# Mutating a minibinder against a Sphingomonadaceae BLUF domain-containing protein

Target, a BLUF domain-containing protein: MNAYSSHKQFSRLLYISSLDVENSGERPEQTAREIAEASAAHNRLADLTGSLLFIDGCFIQILEGPPEEVEKTFERICCDFRHIDLRLIDLISVSERLFEHWDMACLCEDEETSLALRDGLQEVRFLVGINASQATLQMRSLLDSQSAGSKD

Starting 64-residue minibinder: MSEEERRMRGILFRGYRLAPQGSPELLEAIQVIRSVLASPDYSVEEKLEAMYELAEIIDELEAQ

The target's site spans a helix (Glu71 to Cys79), a loop (Asp80 to Leu86) and a strand (Arg87 to Leu91). The binder meets it with its first two helices. Below, residues numbered above 70 are the target's, and the rest are the binder's.

All structures and outcomes here are model predictions, not experimental results. Each trial is compared with the baseline, the best design so far, and only mutations that make a new baseline are kept.

## M51L

Q: Does M51L make the binder stick better to the target?

A: Yes, predicted binding improves, and this becomes the baseline. Position 51, in the binder's third helix, has no stable target contact as methionine or leucine. Elsewhere, Met8 gains contact with Cys79 and Gln31 with Asp85. Any effect is presumably indirect, perhaps through packing between the binder's helices.

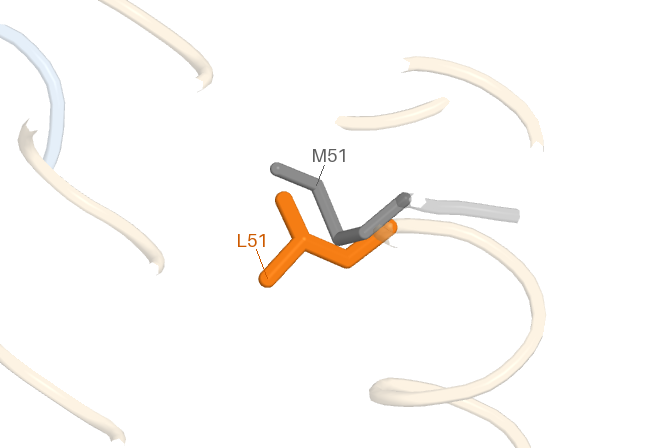
M51L has no target residue near enough to draw; close-ups show old side chains in gray, new in orange and target residues in blue. In every panel, a dashed line is a polar contact in that particular model; a bond that most other predictions lack is treated as absent in the text.

## L12F/P20M

Q: Would L12F/P20M hurt binding?

A: No, it should help greatly, and it becomes the baseline. In the first helix, Leu12 touches only Cys78, whereas Phe12 covers Glu75, Cys78 and Cys79. The backbones of residues 11 to 13 now hydrogen-bond to Glu75, though Met8 and Arg9 lose contacts.

Pro20 only grazes Leu88, while Met20 lies along Leu88, Ile89 and Asp90. A long, flexible nonpolar chain plausibly suits this strand, but neither mutation can be credited alone.

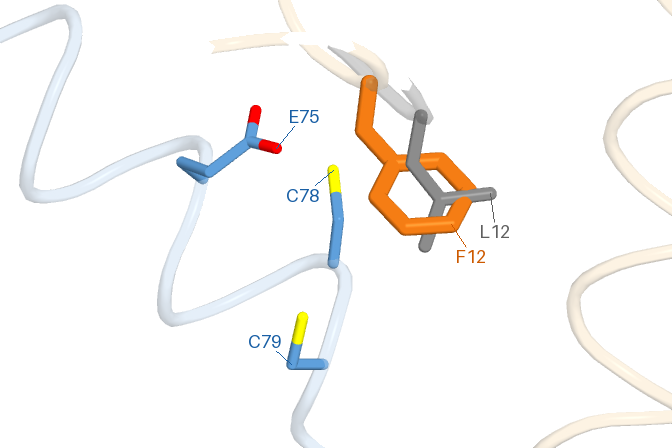
L12F beside target Glu75, Cys78 and Cys79.

## F12R

Q: How does predicted affinity change with F12R?

A: It falls sharply. Phe12 rests on Glu75 and both cysteines, but with arginine the model finds no reliable bound arrangement. A long, charged chain may fit poorly against the fairly nonpolar cysteines, despite the acid nearby.

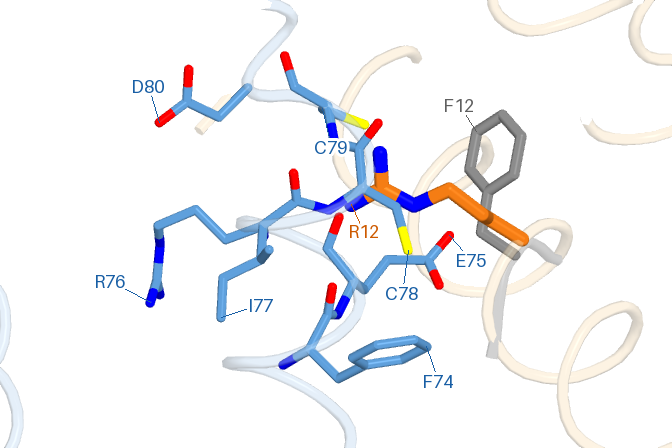
F12R overlaid on the baseline pose, near target Glu75, Cys78 and Cys79.

## F12L/R34E

Q: Is F12L/R34E a gain, a loss or a wash?

A: A large predicted loss, with no dependable pose. In the baseline, Arg34 of the second helix hydrogen-bonds to the backbone of Cys78, Asp80 and His83 and leans on Phe81. Glutamate cannot donate those bonds. Since the starting design docks with Leu12, suspicion falls on R34E, though it is not isolated.

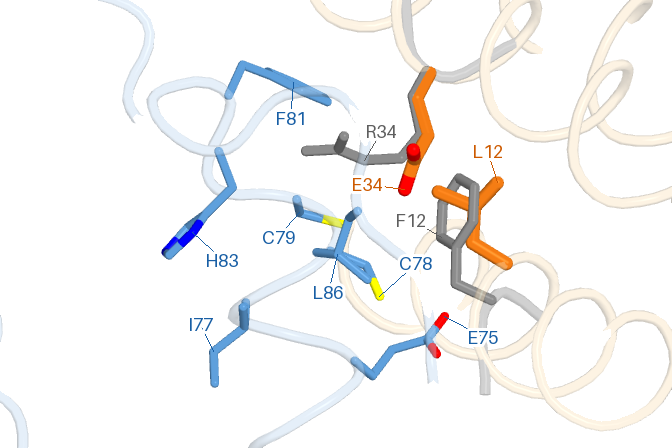
F12L/R34E overlaid on the baseline pose, near target Cys78, Phe81 and His83.

## G10H/F12S

Q: Does G10H/F12S raise, lower or preserve binding?

A: It raises predicted binding, giving a new baseline. Gly10 skims Glu75, and His10 has no lasting contact. Ser12 keeps only Cys78, the backbone bonds to Glu75 disappear, and Phe13 leaves Phe74. However, Glu5 and Met8 now reach Cys79, and Arg9 regains Glu75.

The smaller serine may let the helix settle differently, or replacing glycine may stabilize it. The trial cannot separate these explanations.

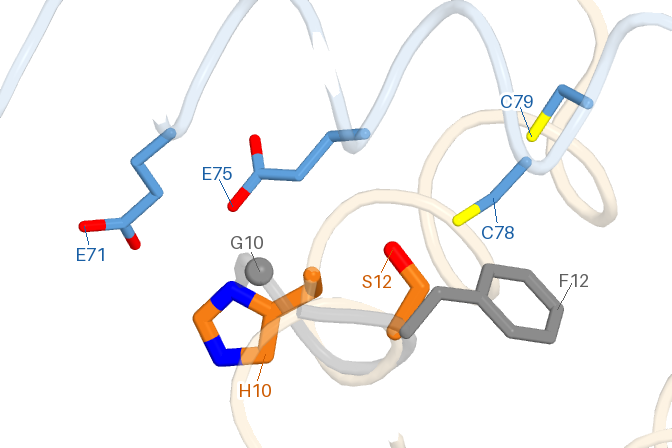
G10H/F12S beside target Glu71, Glu75, Cys78 and Cys79.

## E5L/L27I

Q: Is E5L/L27I bad news for binding?

A: Yes, the prediction is far worse, with no convincing complex. In the baseline, Glu5 touches Cys79, and Leu27 in the second helix rests against Arg87. Leucine removes a charge near the binder's start, and isoleucine branches closer to the backbone. The contacts do not explain so large a drop.

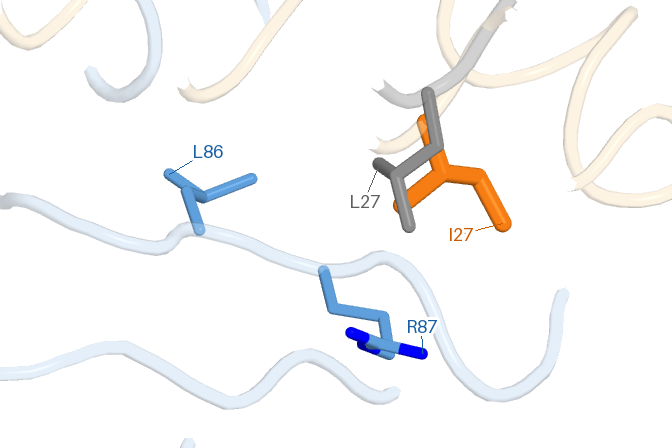
L27I beside target Leu86 and Arg87.

## L27A/R34Q

Q: Does L27A/R34Q tighten the binder's hold?

A: No, predicted binding is much worse, and the pose becomes uncertain. Alanine offers Arg87 less surface than leucine. Glutamine can donate hydrogen bonds, but is neutral and probably too short to reproduce those of Arg34. Either change could be responsible.

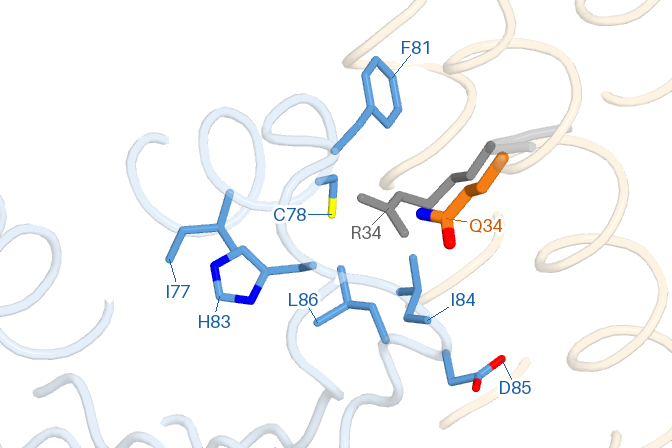
R34Q overlaid on the baseline pose, near target Cys78, Phe81 and His83.

## M8I

Q: Would M8I weaken binding?

A: Yes, it is predicted to hurt badly. Met8, in the first helix, touches Cys79, while Ile8 makes no consistent contact. Glu5 also loses Cys79, although Phe13 recovers Phe74. Methionine's slender, flexible chain probably reaches the cysteine better than branched isoleucine.

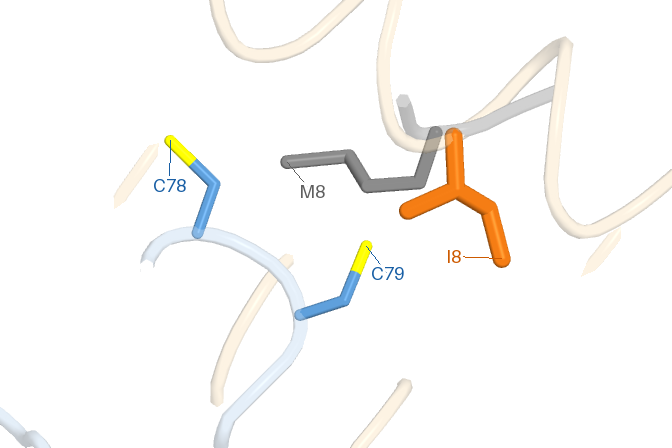
M8I beside target Cys78 and Cys79.

## Q31R/A38M

Q: What happens to predicted affinity with Q31R/A38M?

A: It drops steeply, leaving no trustworthy pose. Both baseline residues face the target's loop: Gln31 touches Asp85 and hydrogen-bonds to the Leu86 backbone, and Ala38 sits against Phe81. Arginine might pair with Asp85, but either larger side chain could crowd the loop.

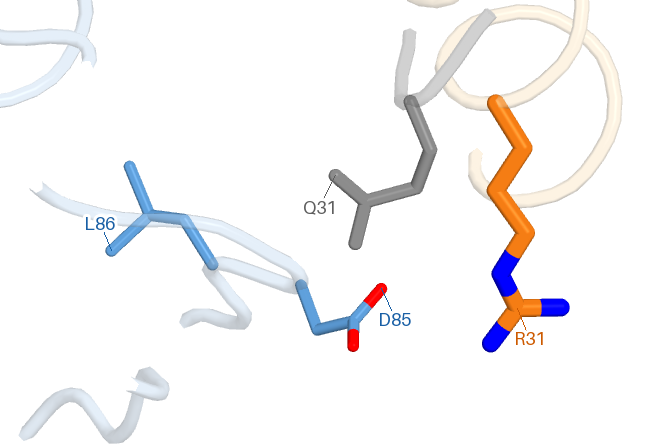
Q31R overlaid on the baseline pose, near target Asp85 and Leu86.

## M20K/R34W

Q: Gain, loss or wash for M20K/R34W?

A: A heavy predicted loss, without a credible docking position. Lysine brings charge to where Met20 lies on Leu88 and Ile89. Bulky tryptophan cannot match the array of hydrogen bonds from Arg34. Both may contribute.

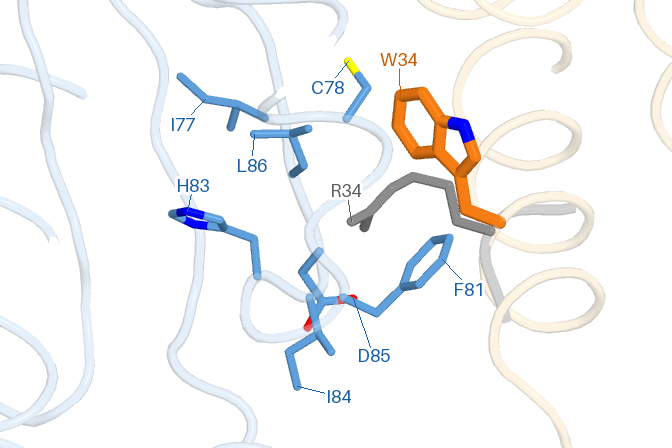
R34W overlaid on the baseline pose, near target Cys78, Phe81 and His83.

## M8F/M20D

Q: Does M8F/M20D raise, lower or preserve binding?

A: It lowers predicted binding greatly. Phe8 only brushes Cys78 and Cys79, and Asp20 keeps Leu88 but gives up Ile89 and Asp90. Glu5 loses Cys79, while Arg9 gains it and Phe13 gains Phe74. A rigid ring may replace Met8 poorly, and the short, acidic Asp20 may be repelled by Asp90.

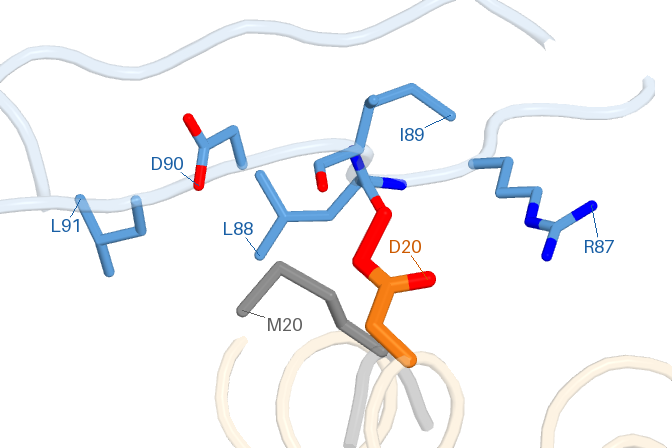
M20D beside the target strand from Arg87 to Leu91.

## R9L/Y16F

Q: Is R9L/Y16F bad news for the binder?

A: Yes, very bad by prediction, and no pose is secure. In the first helix, Arg9 lies against Glu75 and Arg76. Tyr16 nestles among Phe74, Cys78, Leu86, Arg87 and Leu88, hydrogen-bonding to the Leu86 backbone. The pair removes both a positive charge near Glu75 and the tyrosine hydroxyl, and either could matter.

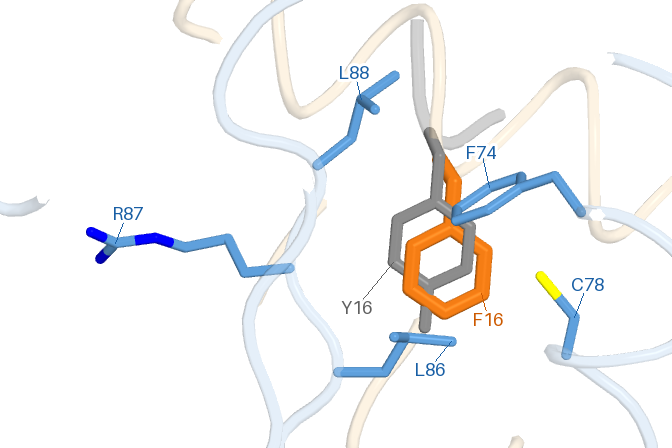
Y16F overlaid on the baseline pose, near target Phe74, Leu86 and Leu88.

## R9E

Q: Does R9E make the binder stick better?

A: No, predicted binding is far weaker, and the model cannot place the binder reliably. Where Arg9 meets Glu75 and Arg76, glutamate would be shorter and oppositely charged. Repulsion from Glu75 is plausible, though lost reach may also count.

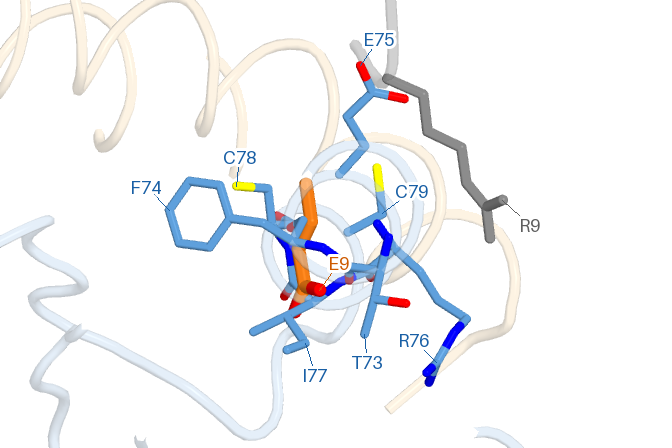
R9E overlaid on the baseline pose, near target Glu75 and Arg76.

## E5I/R17F

Q: Would E5I/R17F hurt binding?

A: Yes, it is expected to hurt severely, and the docking is unresolved. In the baseline's first helix, Glu5 touches Cys79 and Arg17 touches Leu91. Nonpolar replacements might seem to suit those partners, so the contacts leave this result unexplained.

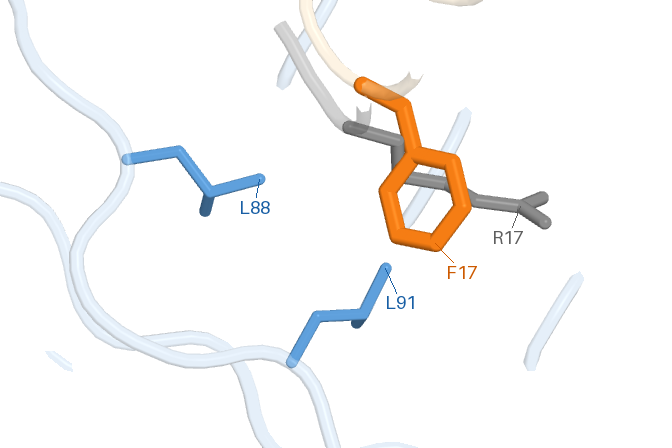
R17F beside target Leu88 and Leu91.

## F13R/Y16V

Q: How does predicted affinity respond to F13R/Y16V?

A: It falls a long way, with no settled pose. Phe13 spans Glu71, Glu75 and Leu91. Arginine could complement the acids but sacrifices the ring against Leu91, while valine probably leaves much of the Tyr16 space empty. Their effects cannot be separated.

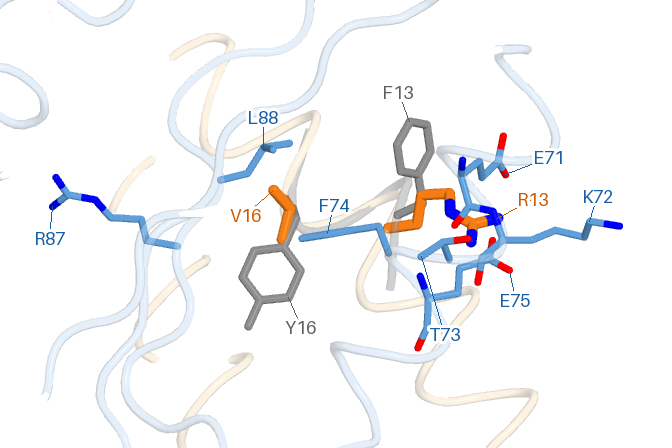
F13R/Y16V overlaid on the baseline pose, near target Glu71, Phe74, Glu75 and Leu88.

## R9K/M20F

Q: Is R9K/M20F a gain, a loss or a wash?

A: A large predicted loss, with the binder's placement in doubt. Lysine keeps the charge near Glu75, and phenylalanine stays nonpolar beside Leu88 and Ile89. Shape therefore seems to matter at one or both positions.

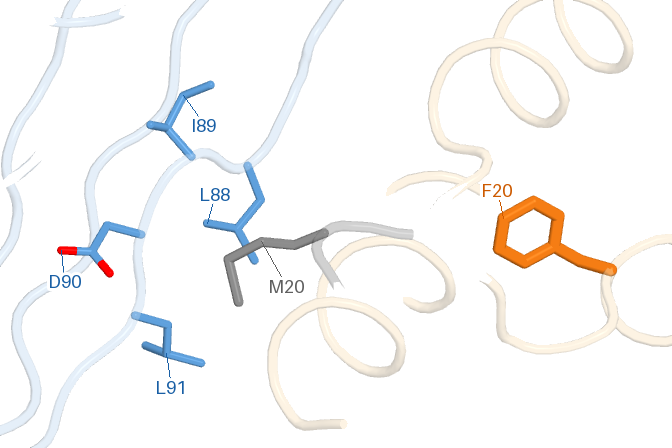
M20F overlaid on the baseline pose, near target Leu88 to Leu91.

## Y16I

Q: Does Y16I raise, lower or preserve binding?

A: It lowers predicted binding drastically, and no reliable complex emerges. Isoleucine lacks both the ring that bridges the target's helix and strand and the hydroxyl that can bond to Leu86. Nonpolar character alone appears insufficient.

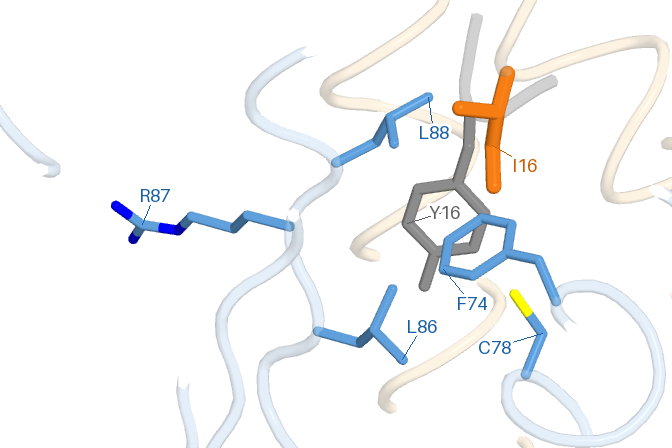
Y16I beside target Phe74, Cys78, Leu86, Arg87 and Leu88.

## What this target wants

The best design carries G10H/L12S/P20M/M51L relative to the start, and is predicted to bind far better, with a confidently modelled interface.

Final binder: MSEEERRMRHISFRGYRLAMQGSPELLEAIQVIRSVLASPDYSVEEKLEALYELAEIIDELEAQ

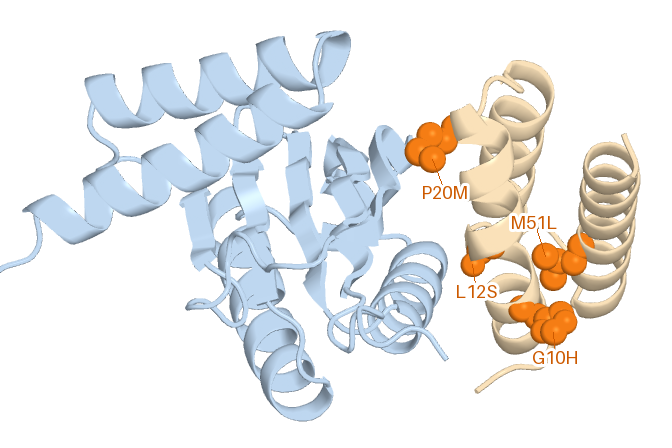
The final complex, with the target pale blue, the binder pale orange and mutated side chains as orange spheres.

The predictions favor a tyrosine at binder position 16, between Phe74 and Leu88, an arginine at 9 near Glu75, and a flexible methionine at 8 against Cys79. Each has a single mutation supporting it.

Paired trials suggest keeping Arg34 to donate hydrogen bonds to the target's backbone, Met20 along the strand, aromatic Phe13 by Leu91, polar Gln31 by Leu86 and small Ala38 against Phe81. Glu5, Arg17, Leu27 and Leu37 complete the interface, though their individual importance is unknown.

Position 12 accommodates serine, leucine or phenylalanine, but the predictions disfavor arginine there, as they do an acid at 9 and isoleucine at 8 or 16. Replacing Arg34 or Met20 also looks risky.